# Reading a minibinder's interface with a CopY regulator

Our target is a CopY family transcriptional regulator from Actinomycetes.

Here is its sequence: MLAALHTAEGPVTAGWVQDRLAADLAYTTVMTVLARLLAKGAVTRRREGRSFLWKPAADEAALAAWKMHRVLDSEQDRRAVLASFITRLPEGEEQLLRELLDQASDED

And here is our starting minibinder, 77 residues long: SNPPSDKKKIKKLLVEVEVLKYGFGPDDEEDQKDLKSAQDLAKAIEDPDLAKKAEEALEIIKTDPEEGYKRLEAIAQ

The two are predicted to dock like this:
Amino acid sequence: MLAALHTAEGPVTAGWVQDRLAADLAYTTVMTVLARLLAKGAVTRRREGRSFLWKPAADEAALAAWKMHRVLDSEQDRRAVLASFITRLPEGEEQLLRELLDQASDED
Amino acid sequence: SNPPSDKKKIKKLLVEVEVLKYGFGPDDEEDQKDLKSAQDLAKAIEDPDLAKKAEEALEIIKTDPEEGYKRLEAIAQ
């Protein structure tokens, strides 16, 4: 399903996805899977009239960030995990991280 | 050499469990329903080697969703 959405040049309807999948799936099945992917953060939707337009959640970076969050949530010692991650940052990325954290604080 | 009907079933399996790739909650009723539906579909696979591989991959999803999904993708090829 996500592979089909990545083929699209923009947001698409569930009917478009159904036709693209070529798996002989009922429309209600496609809608259920899209809603489940939305709940897990893998896709987003936008209302357009009486229907929704679906697209992948933001690029691979957003999906990677979601997976990293799950790793942190599954570990008992979140501080140790974060410390190890920071220690392995390539040169220059520590400063990038500081800039991004400052930007996030300013927006809150 | 997958029979055409088995190939369609494996593709349907991949769609049904794609959501589980992003996590499987043992106490999550919706995740359990998705997994059960896929397990029932895997039992309908006619080639016994493919059926066994699919069932094993679905069992792996319970503890390592990304690895289980990856194995299902390999079967579909």

The site on the target combines helical residues Leu2, Thr29, Val33, Arg36, Leu37, Lys40 and Leu63 with loop residues Met1, Leu21 through Leu25, and Ala42. Every structure and binding change we discuss is a computer prediction, not an experimental observation.

Each trial mutates the best design so far, which we call the parent. Mutations carry forward only when the variant beats it.

## The middle of the first helix

We begin with E18N, in the binder's first helix. The starting design cannot be placed reliably on the target, so we don't know what its Glu18 touches. The mutation is expected to hurt. Asparagine is shorter and uncharged, but this variant can't be placed either, so we have no contacts to explain why.

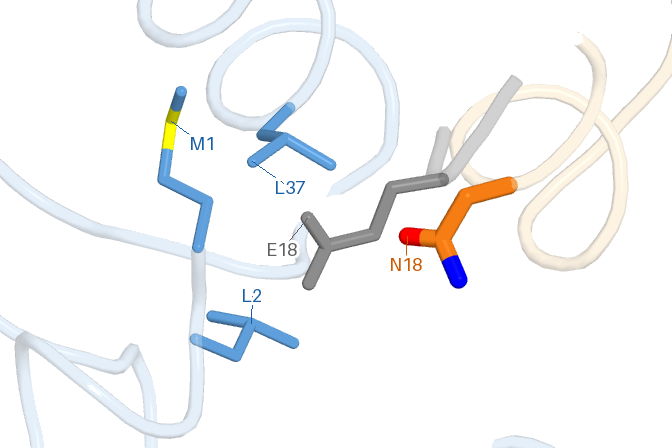
E18N beside target Met1, Leu2 and Leu37, with the old side chain gray, the new one orange and target residues blue. The close-ups each come from a single predicted structure, whose polar contacts are dashed; a bond that most other predictions lack is treated as absent in the text.

Trial 2 is E18D/V19T/D31E, which shortens one acid, makes a valine polar and lengthens another acid. The original contacts are again unknown. We get a poorer predicted binder, still without a dependable orientation, and cannot separate the mutations' effects.

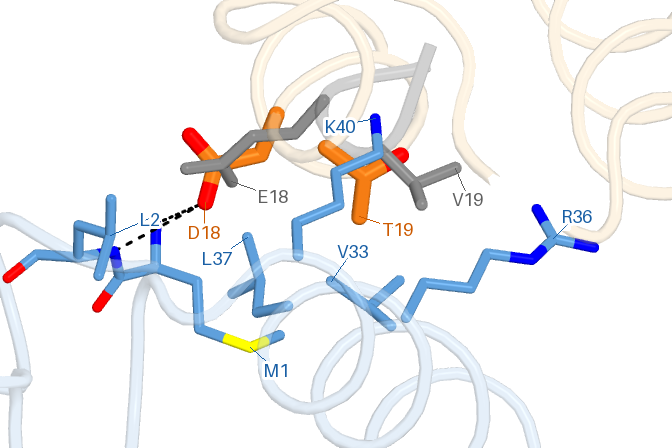
V19T and E18D near target Met1, Leu2, Arg36, Leu37 and Lys40.

Next, K8F/D34M/E66V makes three charged residues hydrophobic, none with known partners. Predicted binding stays about the same. The added nonpolar surface doesn't settle where the binder sits.

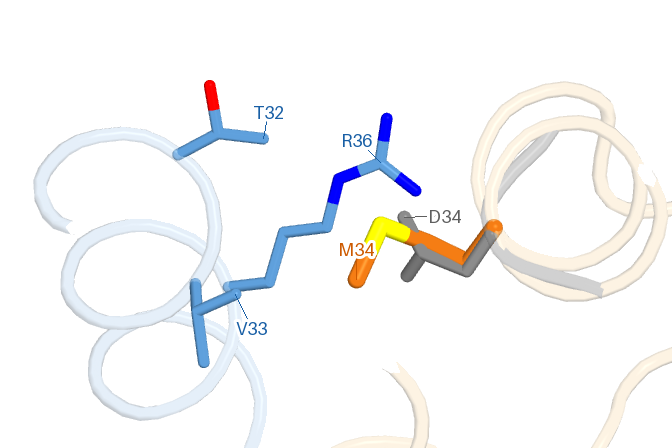
D34M near target Thr32, Val33 and Arg36, with the old binder overlaid on the new pose.

Trial 4, V19A, trims two methyl groups from binder Val19, whose contacts are also unknown. This is expected to help, and we have a new parent. Now the complex takes a definite shape, with binder Ala19 nestled against target Arg36, Leu37 and Lys40. A branched valine is probably too bulky to let the helix come this close.

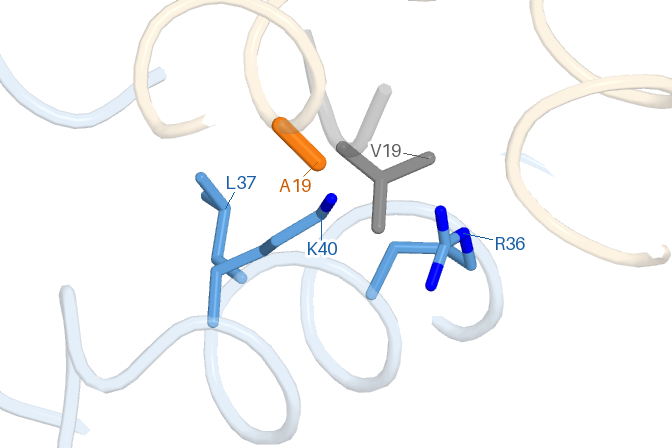
V19A with target Arg36, Leu37 and Lys40.

Now consider V15F/A19E. Binder Val15 rests against target Leu25 and Val33, while Ala19 occupies the spot we just described. The result is a far poorer predicted binder, and its placement becomes uncertain. Phenylalanine may overfill the hydrophobic patch, glutamate may crowd the alanine's spot, or both.

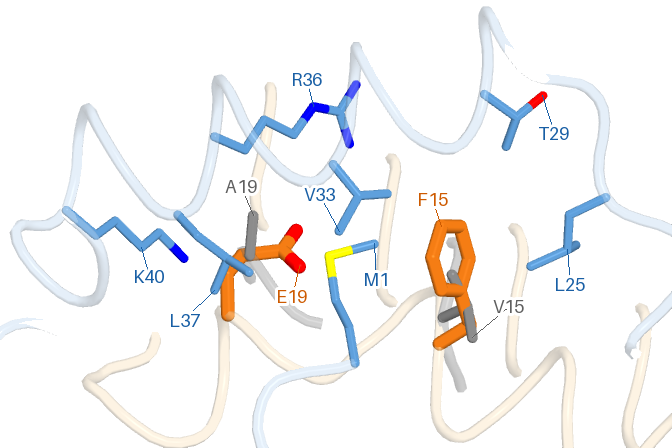
V15F/A19E among target Leu25, Val33, Arg36, Leu37 and Lys40.

## Around target Leu25 and Arg36

In trial 6, K12I/D34Q, we change binder Lys12, which lies against target Leu25, and binder Asp34, which forms a salt bridge with target Arg36. The pair is expected to hurt. Both replacements still touch those partners, but neutral glutamine cannot keep the bridge. Binder Asp31 also loses its bridge to Arg36 and binder Glu18 leaves target Leu37, although binder Tyr22 gains target Leu2. Weaker charge pairing is a plausible cause.

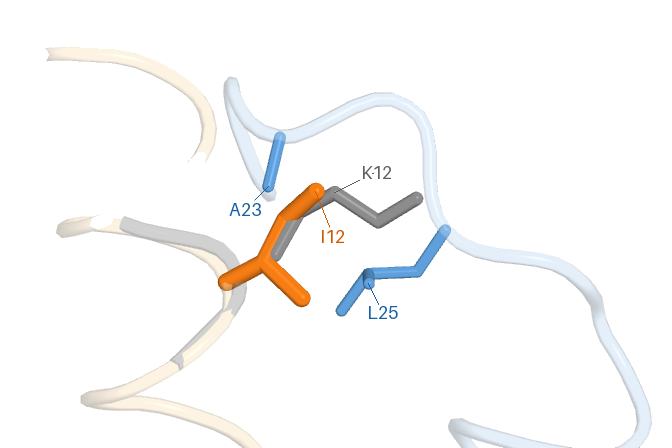
K12I near target Ala23 and Leu25, with the old binder overlaid on the new pose.

What about E30P/E66M? Binder Glu30, in the second helix, touches target Arg36, and binder Glu66, in the fourth, pairs with target Lys67. This is a poorer predicted binder. Pro30 keeps its contact, but Met66 has no lasting partner. The lost salt bridge, or proline's constraint on the helix, may outweigh new contacts with target Lys40 and Leu2.

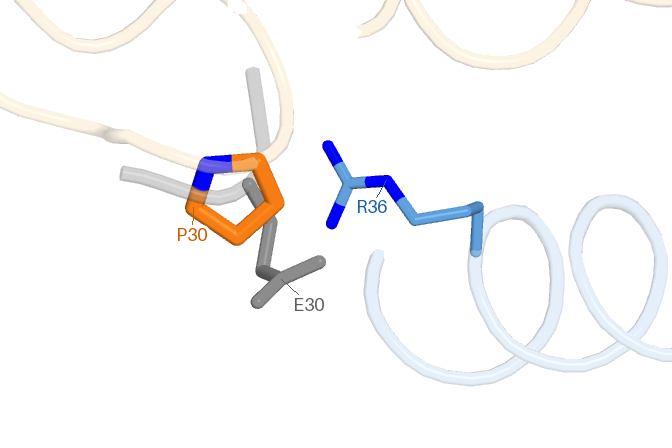
E30P beside target Arg36.

Trial 8 is K12Q alone, replacing the binder lysine that leans on target Leu25. It is expected to make little difference. Glutamine keeps that contact, though binder Tyr22 loses target Trp66. The positive charge at position 12 seems dispensable.

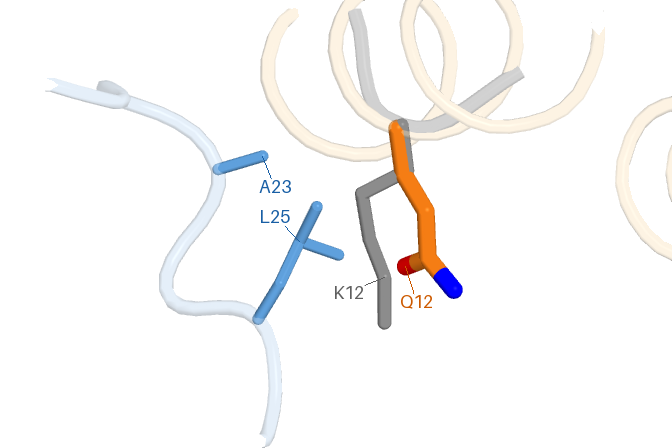
K12Q with target Ala23 and Leu25.

## The hydrophobic patch and its basic rim

We turn to E18R/Y22D/E66L. Binder Glu18 hydrogen-bonds to the backbone of target Met1 and Leu2 and touches Met1 and Leu37. Binder Tyr22 lies against target Leu37, Ala42, Leu63 and Trp66, and binder Glu66 pairs with target Lys67. These mutations are expected to hurt badly, and no reliable arrangement remains. Arginine cannot accept hydrogen bonds as glutamate does, and aspartate suits a greasy patch poorly, so either could contribute, as could the lost bridge.

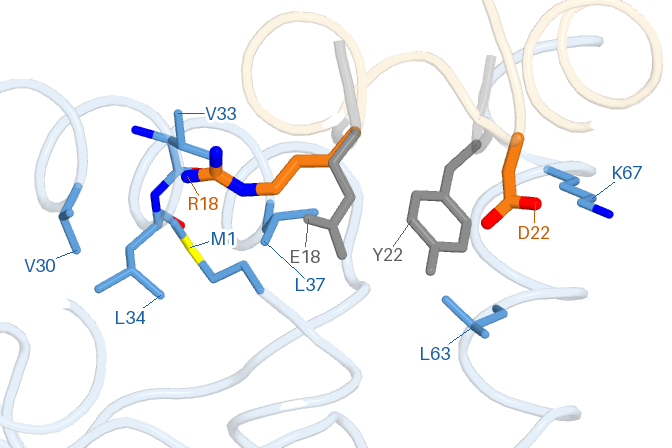
Y22D and E18R overlaid on the parent's pose, near target Met1, Leu37, Leu63 and Lys67.

Trial 10 is A19Y/L20Y/D28H. Binder Ala19 sits against target Arg36, Leu37 and Lys40, binder Leu20 grazes that arginine, and Asp28, in a binder loop, bridges to target Arg70. We get a much poorer predicted binder with no clear position on the target. A ring in alanine's tight space is a natural suspect, though it isn't tested alone.

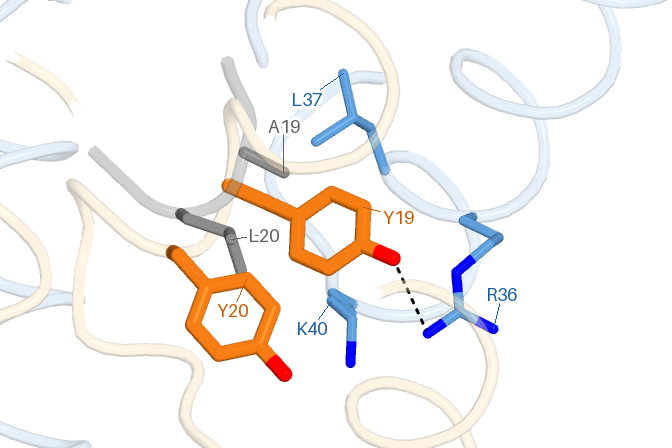
A19Y and L20Y facing target Arg36, Leu37 and Lys40.

Next comes E18L/F24Y/D31S. Binder Glu18 holds the backbone at the start of the target chain. Binder Phe24 brushes target Lys40 and Arg70, and binder Asp31 forms salt bridges with those residues and target Arg36. The combination is expected to hurt greatly, and the contacts can no longer be trusted. Removing both acids probably costs hydrogen bonds at one spot and charge attraction at another.

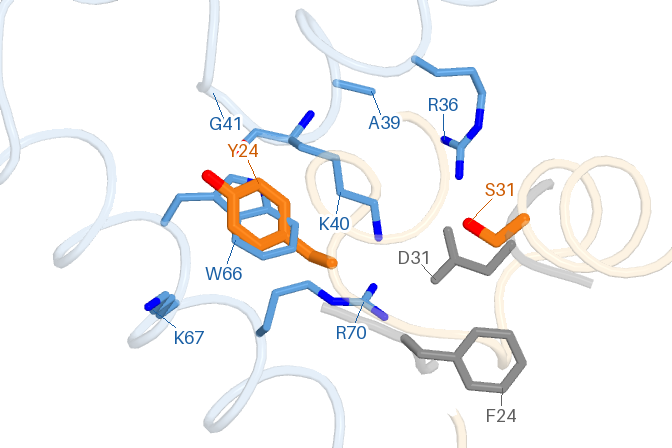
F24Y and D31S overlaid on the parent's pose, near target Arg36, Lys40 and Arg70.

With K11M, we replace a first-helix lysine that only skims target Ala23. Predicted binding is essentially unchanged. Methionine makes fuller contact with that alanine, but so small a surface apparently offers little reward.

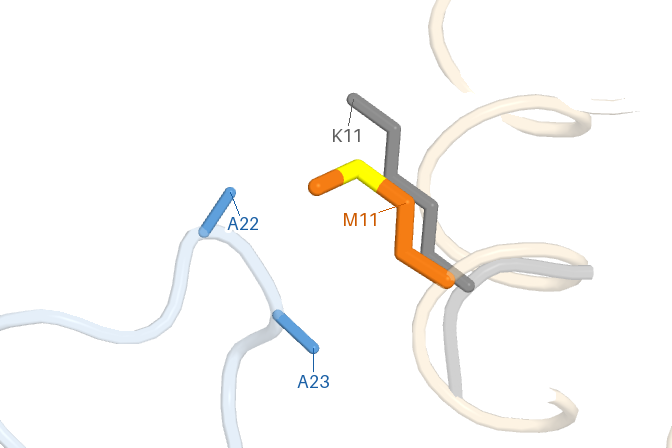
K11M beside target Ala22 and Ala23.

Trial 13, Y22V, shrinks the binder ring lying on target Leu37, Ala42, Leu63 and Trp66. It is expected to hurt. Valine reaches target Lys40, Ala42 and Leu63 but misses Leu37 and Trp66. Binder Ala19 gains a backbone hydrogen bond to target Lys40, yet binder Lys12 and Val15 lose target Leu25 and Val33, respectively. The ring may both cover the patch and help seat the whole helix.

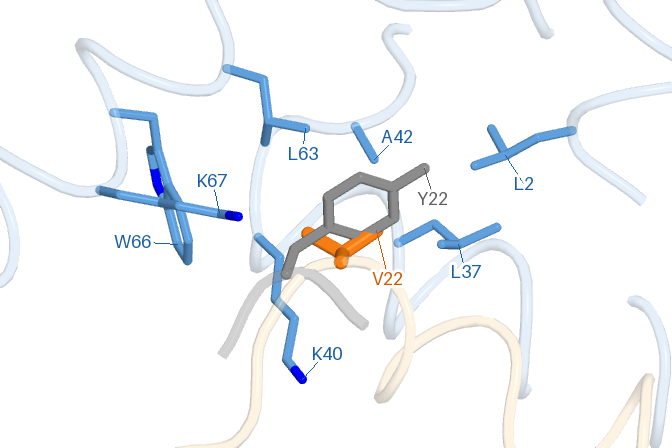
Y22V among target Leu37, Lys40, Ala42, Leu63 and Trp66.

Now take K8Y/A19R/F24Y. Binder Lys8 bridges to target Asp24, binder Ala19 meets target Arg36, Leu37 and Lys40, and binder Phe24 grazes target Lys40 and Arg70. The variant is a far poorer predicted binder and cannot be placed with confidence. Arginine at 19 may be responsible, since it brings bulk and positive charge into a tight, basic spot.

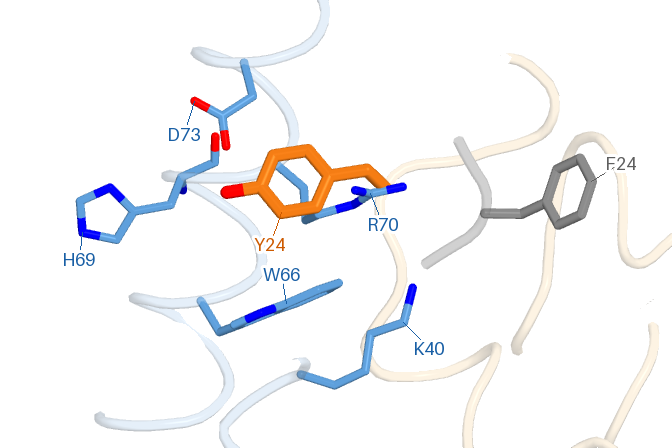
F24Y overlaid on the parent's pose, near target Lys40, Trp66 and Arg70.

A19E/L20Q/D34L changes that same alanine, along with binder Leu20 and Asp34, which respectively brush and bridge to target Arg36. This is expected to hurt severely, again leaving no dependable complex. Glutamate might seem to suit the basic neighbors, but every design with something larger than alanine at 19 has lacked a clear placement. That suggests size matters most there, although the accompanying mutations cloud the comparison.

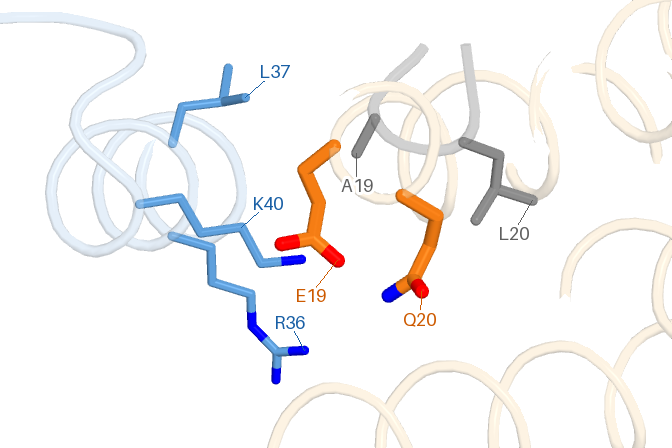
A19E and L20Q with target Arg36, Leu37 and Lys40.

## The target loop and the flanks of the interface

Trial 16 is K8E/K12Q/E16I, all in the first helix. Binder Lys8 pairs with target Asp24, binder Lys12 rests on target Leu25, and binder Glu16 just reaches target Val33. We get a far better predicted binder, which becomes the parent.

Binder Glu8 and Gln12 both hydrogen-bond to the backbone of target Asp24. The glutamate also touches target Ala23 and Asp24, the glutamine keeps target Leu25, and binder Ile16 remains marginal. Binder Lys11 gains target Ala22, binder Val15 gains target Leu21, and binder Tyr22 trades target Trp66 for Leu2. A closer fit along the loop probably outweighs the lost salt bridge. K12Q alone changes little, so at least one companion seems necessary, but we can't say which.

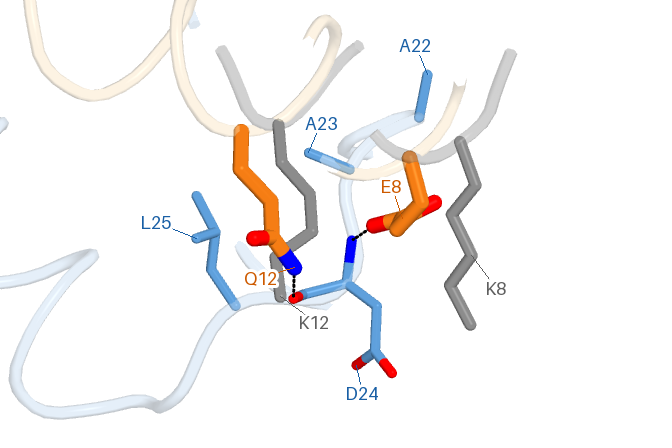
K12Q and K8E along target Ala22, Ala23, Asp24 and Leu25.

On the second helix, we try K33E/D34A. Binder Lys33 sits near the like-charged target Arg36, with which binder Asp34 forms a salt bridge. The pair is expected to neither help nor hurt. Glu33 grazes the arginine, Ala34 touches it without a bridge, and binder Glu30 stops resting against it. Relieving repulsion may offset the lost attraction.

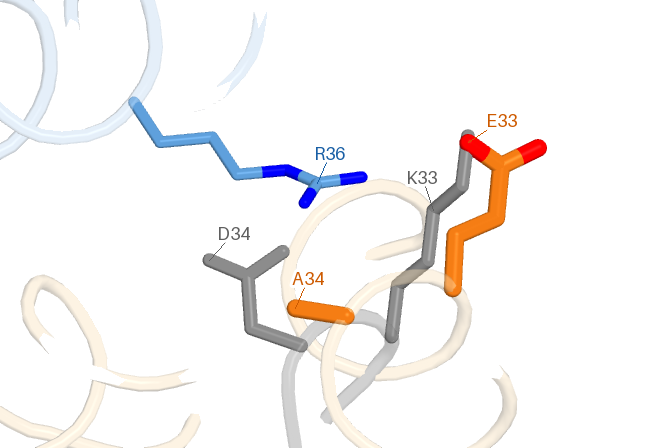
D34A and K33E around target Arg36.

Then we have K11Y/Y22A. Binder Lys11 contacts target Ala22 and Ala23, while binder Tyr22 covers target Leu2, Leu37, Ala42 and Leu63. This gives a poorer predicted binder. The new tyrosine keeps only target Ala22, and the new alanine touches only target Lys40. Despite gains elsewhere with target Ala23, Leu2 and Lys40, uncovering the hydrophobic patch is the likely cost, in line with Y22V.

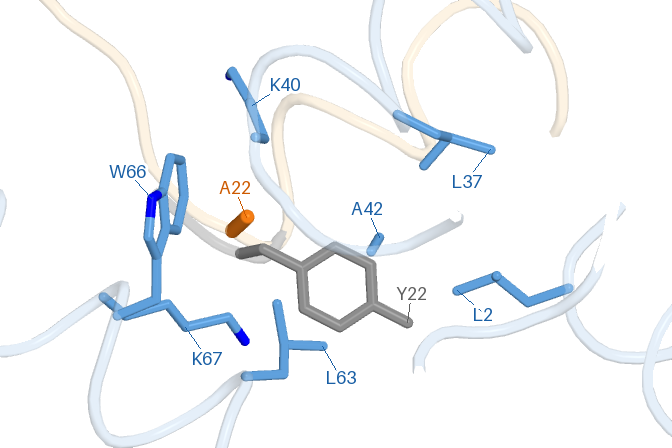
Y22A among target Leu2, Leu37, Lys40, Ala42 and Leu63.

Trial 19, P3S/V17A, changes a proline in the binder's opening loop and a first-helix valine, neither in sustained contact with the target. The mutations are expected to help, and both are kept. Neither new residue engages the target, though binder Ala19 gains a backbone hydrogen bond to target Lys40. The helix may settle differently, but direct contacts don't explain this result.

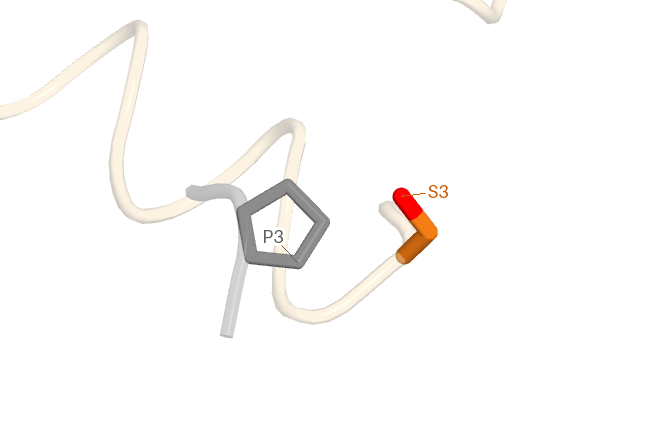
P3S, with the old binder overlaid on the new pose and no target residue near enough to draw.

## The whole interface

The best design carries P3S/K8E/K12Q/E16I/V17A/V19A. It is a far better predicted binder than the start, with a confidently modelled interface.

Its sequence is: SNSPSDKEKIKQLLVIAEALKYGFGPDDEEDQKDLKSAQDLAKAIEDPDLAKKAEEALEIIKTDPEEGYKRLEAIAQ

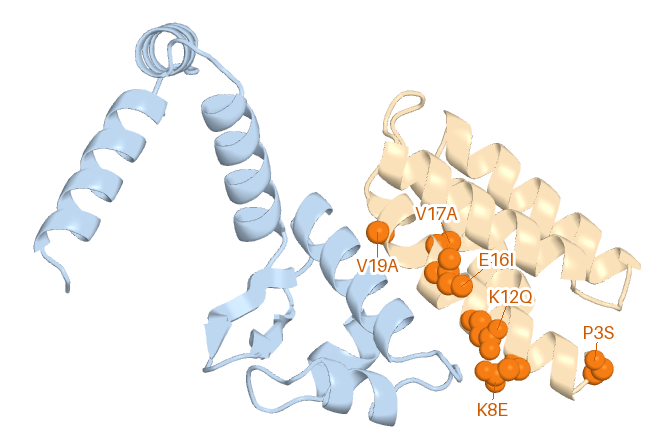
The final complex, with the target pale blue, the binder pale orange and side chains changed from the start as orange spheres.

So what does this target want? The predictions favor a closely seated helix with a tiny side chain at binder position 19, against target Arg36, Leu37 and Lys40. On either side, they favor a compact hydrophobic Val15 on target Leu21, Leu25 and Val33, and a large aromatic Tyr22 across target Leu2, Leu37, Ala42 and Leu63.

Around that core, they favor side chains that hydrogen-bond to the target's backbone: binder Glu18 at target Met1 and Leu2, and binder Glu8 with Gln12 at target Asp24. Acids at binder positions 30, 31 and 34 complement target Arg36 and Lys40, though Asp34 appears replaceable when position 33 turns acidic.

The things to avoid, according to these predictions, are bulk at binder position 19, a small residue at 22, replacing Glu18, and stripping acids from beside the target's basic rim without compensation.